The surface in question lies on a carrier domain-containing protein from an Actinomycetes bacterium, where a loop ending in two leucines runs beside a pair of aspartates and the N-terminal helix. The binder was a nanobody, numbered here sequentially along the chain. All structures and outcomes below are computational predictions, with no measured affinities behind them.

Target sequence: MISDPLELKVVAVVTRELSVPPGSINLLSTSDDVDRWDSLGHLQICMALEAEFGVSPGLEEVGQINSVPAIIEYLRGMGI

Starting nanobody: QVQLVESGGGLVQAGGSLRLSCAASGLTLSDYPVGWFRQAPGKEREFVAAINVRGKTNYADSVKGRFTISRDNSKNTQYLQMNSLKPEDTAVYYCAAARPGGSSSPPGILYWGQGTQVTVSS

Computed backbone of the complex, before any changes:
């Protein structure tokens, strides 16, 4: 069941920035579950979120948004 | 065929507790990240809680400290213990299990339950 444009966009950003095969990332994916989601990959994801959504996560937020659900929650909290 | 079946929903007064269950067939829950989402009428679906294959839990900020996700592998069932319930928790709650990579389905593929209604009265 695919129902939410924001969810689709976030999955696409994470998939692209981590250079993982399509279908590797889903709505429950975390940095603990995805080997390529290391420190560099995470920084690249955060930079892409800035570019795509116009947000600027602070240092604390960068450390906290380490899963697809956390990213979505952060973006929704910013009004997106 | 994979099937996730929720139970344990109902009507409860604010401050009360409920425990939701999600029984799985057609997959071994301990092999998959699993979780709960909820959707109130007229609102977008939101994440509630998840537990990964290693047992690490994540919670939405709105439920931290009140909800606890767990798994009983002998019953192939995951649970959501919901305490200190608020009217804002009123929603249909969906169990989900995620297939890691290699699926032929679109991105974000989850197996979904049918949903169970939770109604919290003030």
């Amino acid at each position: 069941m695919i129902s939410d444009p924001l969810e689709l966009k976030v999955v696409a950003v994470v998939t692209r920035e981590l250079s993982v095969p399509p279908g590797s990332i889903n709505l429950l994916s975390t940095s603990d579950d995805v080997d390529r989601w290391d420190s560099l990959g995470h920084l690249q994801i955060c930079m892409a979120l800035e570019a795509e959504f116009g947000v600027s996560p602070g240092l604390e937020e960068v450390g906290q948004i380490n899963s697809v659900p956390a990213i979505i929650e952060y973006l929704r909290g910013m009004g997106i | 065929q994979v099937q996730l079946v929720e139970s344990g929903g109902g009507l409860v007064q604010a401050g009360g507790s409920l425990r939701l269950s999600c029984a799985a067939s057609g997959l071994t829950l301990s092999d998959y990240p699993v979780g709960w989402f909820r959707q109130a009428p007229g609102k977008e679906r939101e994440f509630v809680a998840a537990i990964n294959v290693r047992g690490k839990t994540n919670y939405a900020d709105s439920v931290k400290g009140r909800f606890t996700i767990s798994r009983d592998n002998s019953k192939n069932t995951q649970y959501l213990q919901m305490n200190s319930l608020k009217p804002e928790d009123t929603a249909v709650y969906y169990c989900a299990a995620a297939r890691p990579g290699g699926s032929s389905s679109p991105p974000g593929i989850l197996y979904w339950g049918q949903g169970t209604q939770v109604t919290v009265s003030s």

The starting nanobody could not be placed reliably on the target. Each edit was made to the parent sequence, meaning the best design up to that point.

## Round 1: N58→H

The run began with N58→H in CDR2, where the asparagine had no dependable contacts to describe. The modelled interaction got stronger, and the edit was kept. H58 rested against target T30, so its ring may have helped settle CDR2 on the surface.

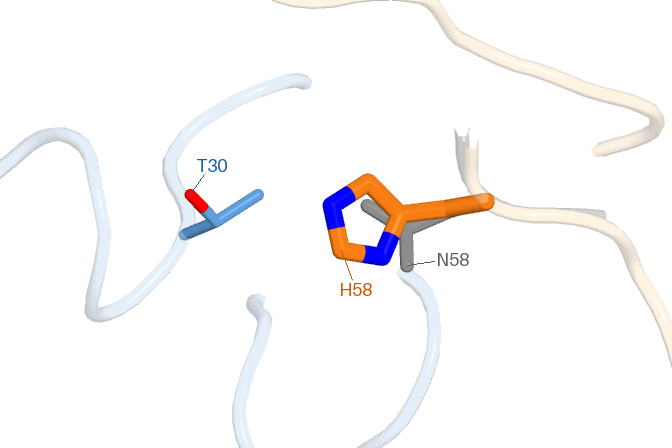
N58→H beside target T30, with the old side chain gray, the new one orange and the target blue. Each close-up shows one of several predicted models, with close polar atoms joined by dashes; the text goes by what most predictions agree on, which may be fewer bonds.

## Round 2: R54→D

R54→D reversed the charge of a CDR2 residue that hydrogen-bonded to the backbone of target D32. The modelled interaction became far weaker, and arginine stayed. The variant had no reliable placement, plausibly because its carboxylate was repelled by target D32 and D33.

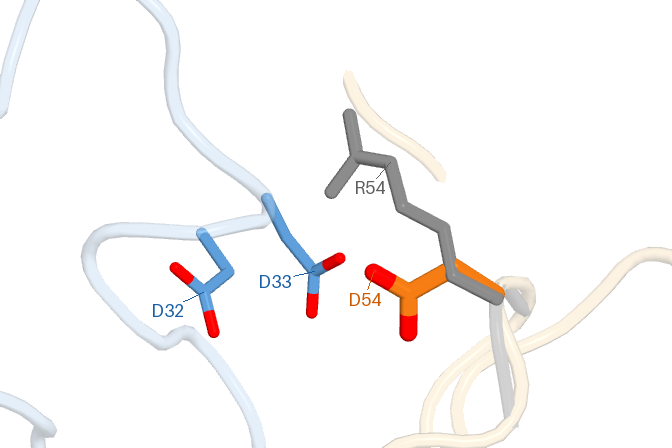
R54→D laid onto the earlier pose, with target D32 and D33.

## Round 3: P100→W

In CDR3, P100→W replaced a proline with no consistent target contact. This weakened the modelled interaction and was dropped. With the binding position now uncertain, contacts offered no explanation, though proline may have helped shape the loop.

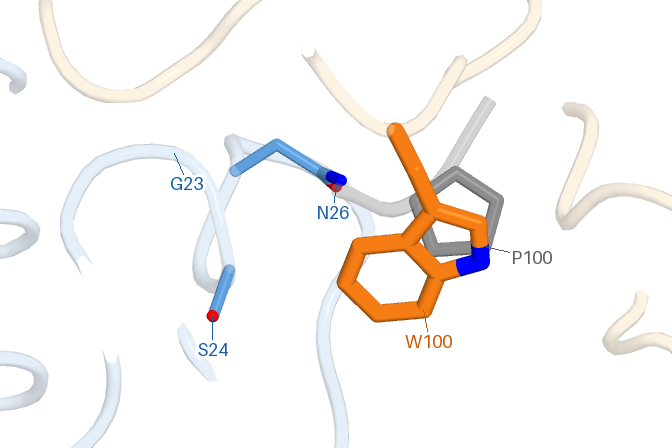
P100→W with target G23, S24 and N26.

## Round 4: P107→Y

P107→Y changed another CDR3 proline, one that only grazed target G23. The modelled interaction strengthened, and tyrosine joined the parent sequence. Y107 lay against target L8 and V11, while binder A98 picked up target N26. Covering those hydrophobic helix residues may have helped, as may freeing the backbone from proline.

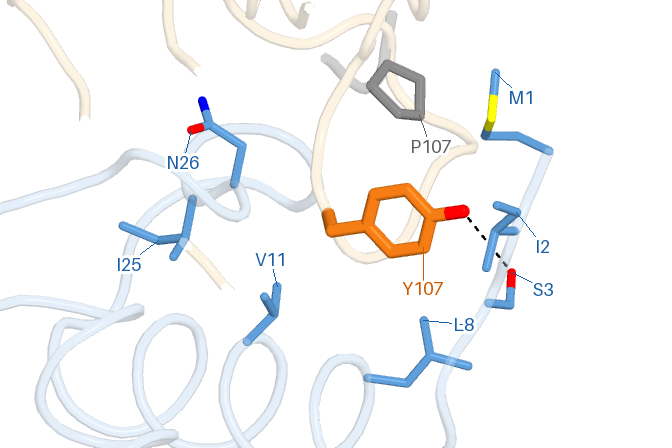
P107→Y near target L8, V11 and I25, with the old binder laid onto the new pose.

## Round 5: G108→A

Next door, G108→A added a methyl group to a glycine that shared a backbone hydrogen bond with target I25. A much weaker modelled interaction ruled the edit out. No convincing pose remained, suggesting that this close approach needed glycine's small size or unusual backbone angles.

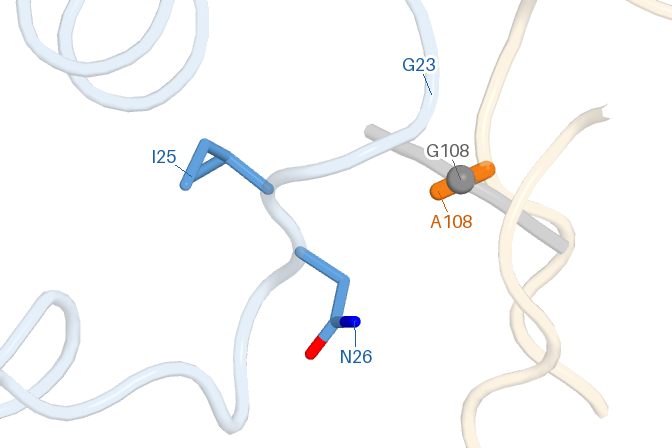
G108→A with target G23, I25 and N26.

## Round 6: G101→S

G101→S altered the CDR3 glycine whose main chain hydrogen-bonded to that of target G23. The modelled interaction got weaker, so glycine was retained. S101 merely brushed target P22 and G23, and binder A98 lost its packing with target N26. Even a small side chain apparently shifted the loop.

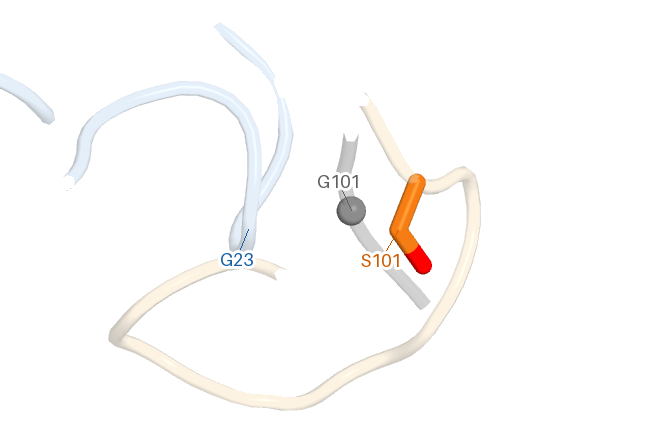
G101→S beside target G23.

## Round 7: A98→H

A98→H put a ring in place of the CDR3 methyl group that sat against target N26. The modelled interaction weakened sharply, and the edit was discarded. The nanobody no longer docked in a defined way, probably because histidine was too large for the space over the target loop.

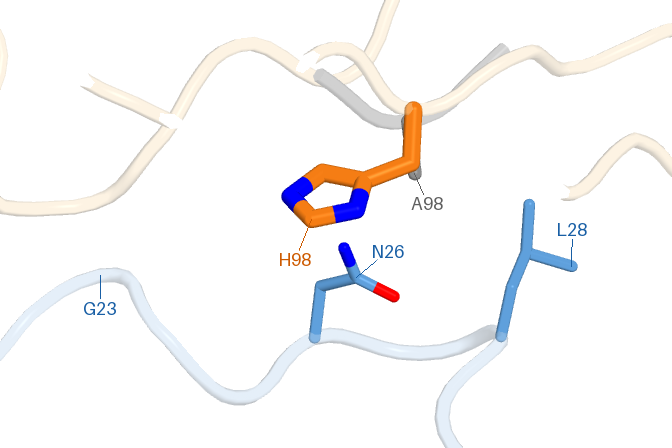
A98→H with target G23, N26 and L28.

## Round 8: V34→M

In CDR1, V34→M lengthened a side chain in marginal contact with target L28. The modelled interaction came out stronger, and methionine was carried forward. M34 still only skimmed L28, and binder A98 stopped packing against target N26, so the contacts did not explain the gain.

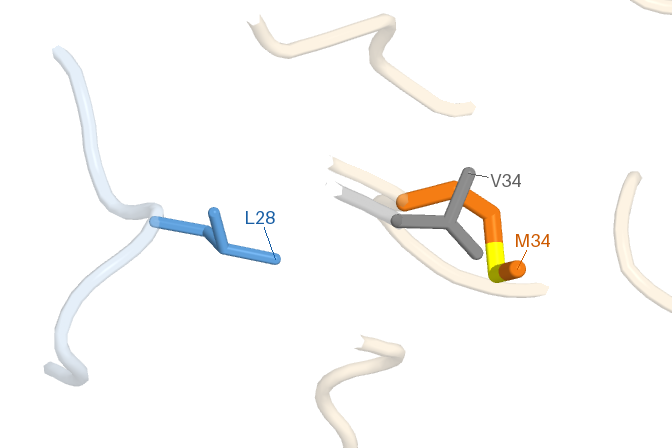
V34→M near target L28.

## Round 9: A50→W

A50→W enlarged a CDR2 residue that also lay just within reach of target L28. The result was a far weaker modelled interaction, and alanine stayed. No trustworthy pose emerged; the indole may have filled the room that L28 needed.

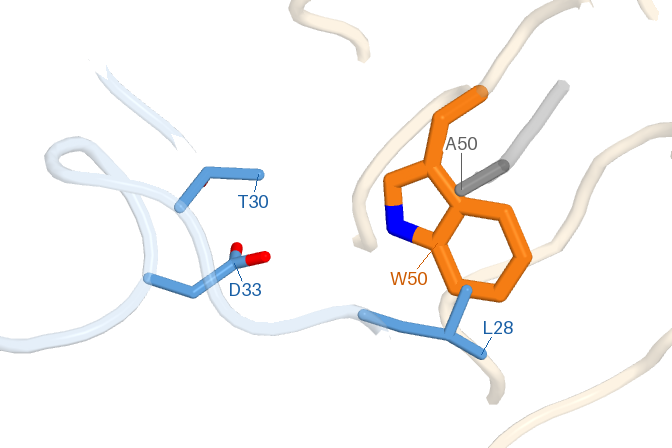
A50→W with target L28, T30 and D33.

## Round 10: N52→K

N52→K brought a positive charge to a CDR2 position where asparagine both hydrogen-bonded to and packed against target D33. The modelled interaction was much weaker, leaving the parent sequence unchanged. The variant could not be positioned with confidence. A short, well-placed hydrogen-bonding group seemed to matter more here than complementary charge.

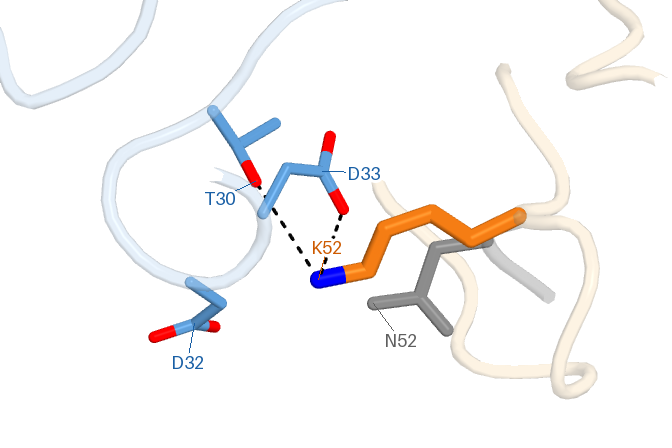
N52→K with target T30, D32 and D33.

## Round 11: R54→K

R54→K swapped one basic residue for another in CDR2, where arginine now formed a salt bridge with target D33 as well as its bond to the D32 backbone. The modelled interaction was essentially unchanged, and the parent sequence kept arginine. K54 made only glancing contact with D32. Set beside the aspartate result, this suggested that charge counted for more than the exact bonds.

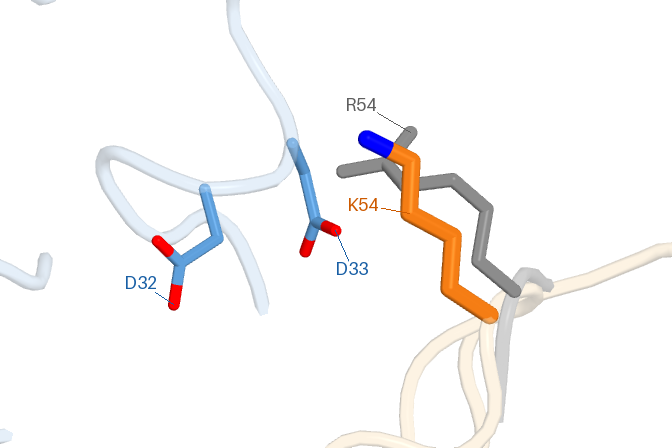
R54→K with target D32 and D33.

## Round 12: R99→Y

R99→Y replaced a CDR3 arginine that scarcely reached target N26. It greatly weakened the modelled interaction and was set aside. Y99 found no lasting partner, and although binder L110 gained contact with N26, binder G101 lost its backbone bond to target G23. The cost was probably indirect, through a rearranged CDR3.

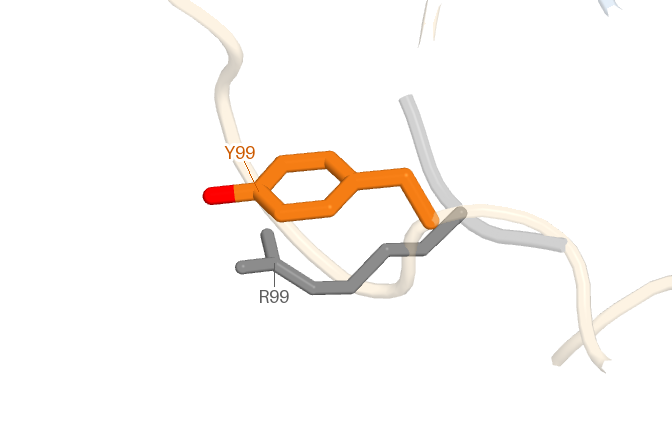
R99→Y, with no target residue close enough to be drawn.

## Round 13: Y107→G

Y107→G removed the CDR3 ring that covered target L8 and V11. The modelled interaction held about level, and tyrosine remained in the parent sequence. G107 lightly touched target I2, V11 and I25 through L27, while binder A98 packed against target N26 and binder L110 against target I2. Those contacts may have compensated, or the earlier gain may have owed much to losing proline.

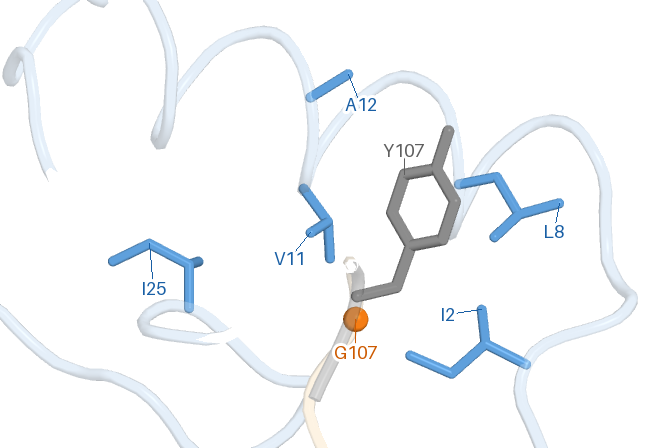
Y107→G with target I2, L8, V11, A12 and I25.

## Round 14: G101→Q

G101→Q placed a longer polar side chain on the CDR3 glycine bonded to target G23. The modelled interaction became far weaker, and the edit was rejected. Only a faint contact with G23 survived in place of the backbone bond, consistent with a loop geometry that had little tolerance for side chains here.

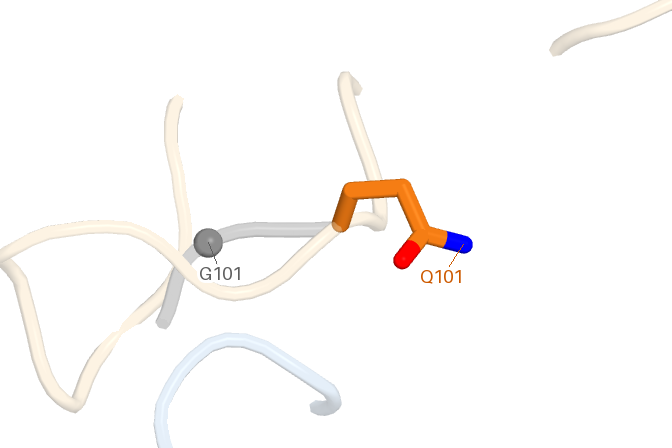
G101→Q with the old binder laid onto the new pose and no target residue close enough to be drawn.

## Round 15: G102→M

G102→M changed the neighbouring CDR3 glycine, which sat at the fringe of target P22 and G23. A weaker modelled interaction followed, so glycine stayed. M102 made no persistent target contact, and perhaps restricted the loop while giving nothing back.

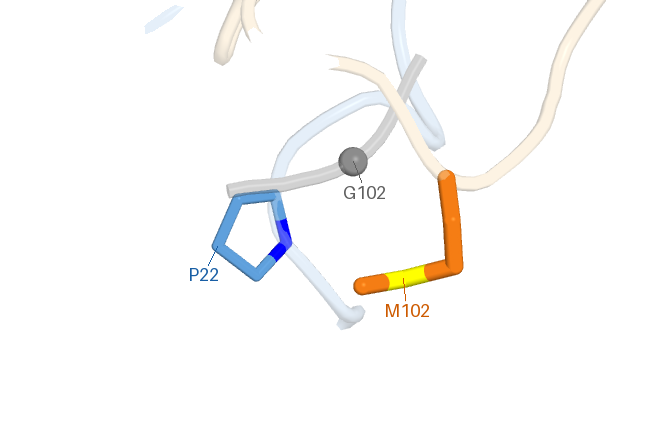
G102→M near target P22.

## Round 16: G35→Y

In CDR1, G35→Y introduced an aromatic ring where glycine lightly touched target L28. The modelled interaction weakened severely, and the edit went no further. As with tryptophan at binder position 50, the placement became unreliable, again suggesting crowding around L28.

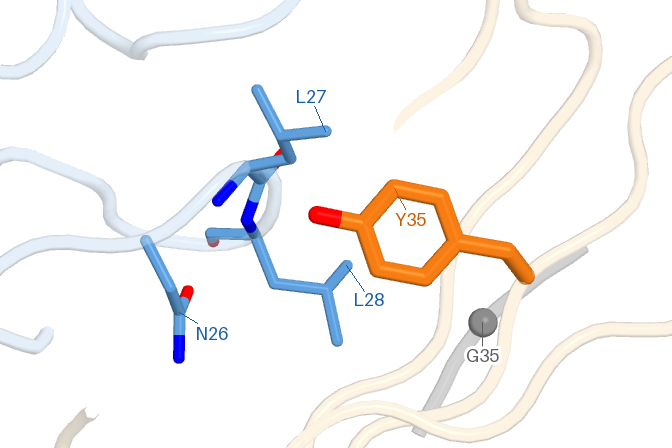
G35→Y with target N26, L27 and L28.

## Round 17: P33→T

P33→T replaced a CDR1 proline that packed against target L28. The modelled interaction grew stronger, and this variant became the parent sequence. T33 kept the L28 contact, while binder N52 lost its packing against target D33. The contacts gave no clear reason for the gain, though CDR1 may have settled more easily without proline.

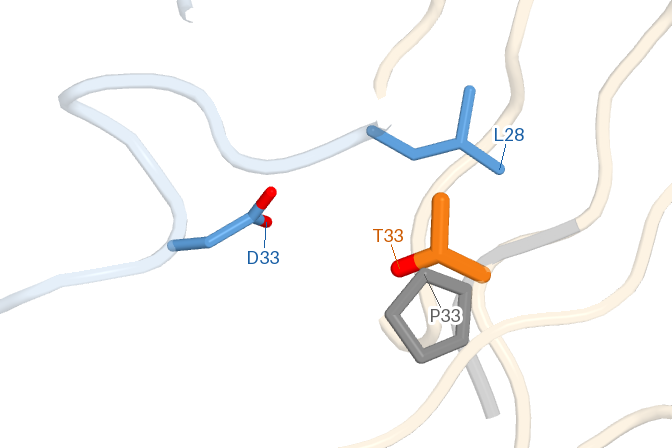
P33→T with target L28 and D33.

## Round 18: G101→L

G101→L tried a hydrophobic side chain on the CDR3 glycine that paired with the backbone of target G23. The modelled interaction was far weaker, and the parent sequence stood. L101 ended up grazing target D33 and V34, and binder R45 gained a hydrogen bond to the backbone of target I2. Binder P106 lost its backbone bond to target G23, and binder Y107 came off target V11. Such scattered changes suggested that the whole nanobody had shifted.

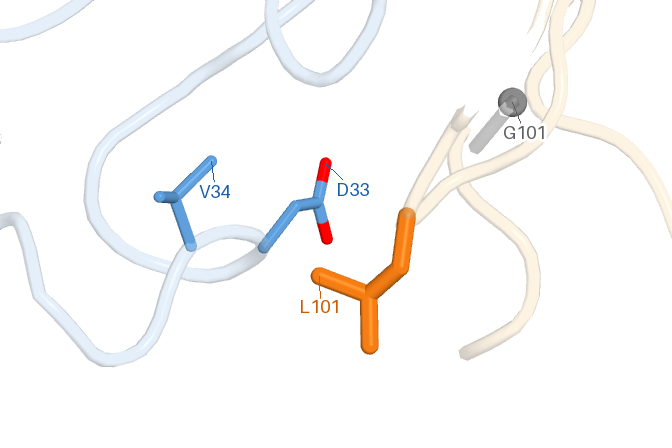
G101→L near target D33 and V34, with the old binder laid onto the new pose.

## The final design

The best design came from round 17 and combined P33→T, V34→M, N58→H and P107→Y. Its modelled interaction was far stronger than that of the start, and its interface was predicted with confidence.

Final nanobody: QVQLVESGGGLVQAGGSLRLSCAASGLTLSDYTMGWFRQAPGKEREFVAAINVRGKTHYADSVKGRFTISRDNSKNTQYLQMNSLKPEDTAVYYCAAARPGGSSSPYGILYWGQGTQVTVSS

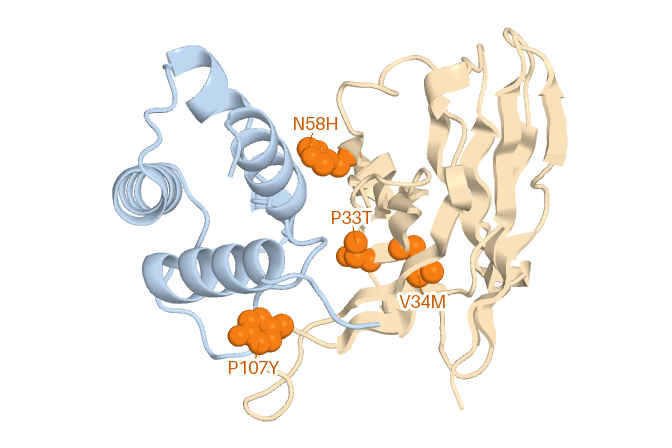
The final complex, with the target pale blue, the binder pale orange and the side chains that differ from the start as orange spheres.

## What this target wants

The predicted interface centred on target L28, enclosed by binder T33, F37, F47 and A98. The predictions favored small residues at binder positions 35, 50 and 98, threonine over proline at 33, and methionine over valine at 34.

Toward the acidic D32 and D33 of the target, they favored asparagine at binder position 52 and a positive residue at 54, with histidine nearby at 58. Binder K56 added a salt bridge to D32.

Other contacts were never tested by an edit. Binder E44 and R45 formed salt bridges with target R76 and E7 respectively, and binder R45, Y94 and W112 surrounded target M1. Binder F47 also met target P69, and binder L110 lay on target L27.

CDR3 held target G23 through the backbones of G101 and P106. Here the predictions favored keeping R99, P100 and the glycines at 101, 102 and 108, while 107 did about equally well with tyrosine or glycine. The things to avoid, as modelled, were bulk around target L28, lysine at binder position 52, negative charge at 54, and side chains on those CDR3 glycines.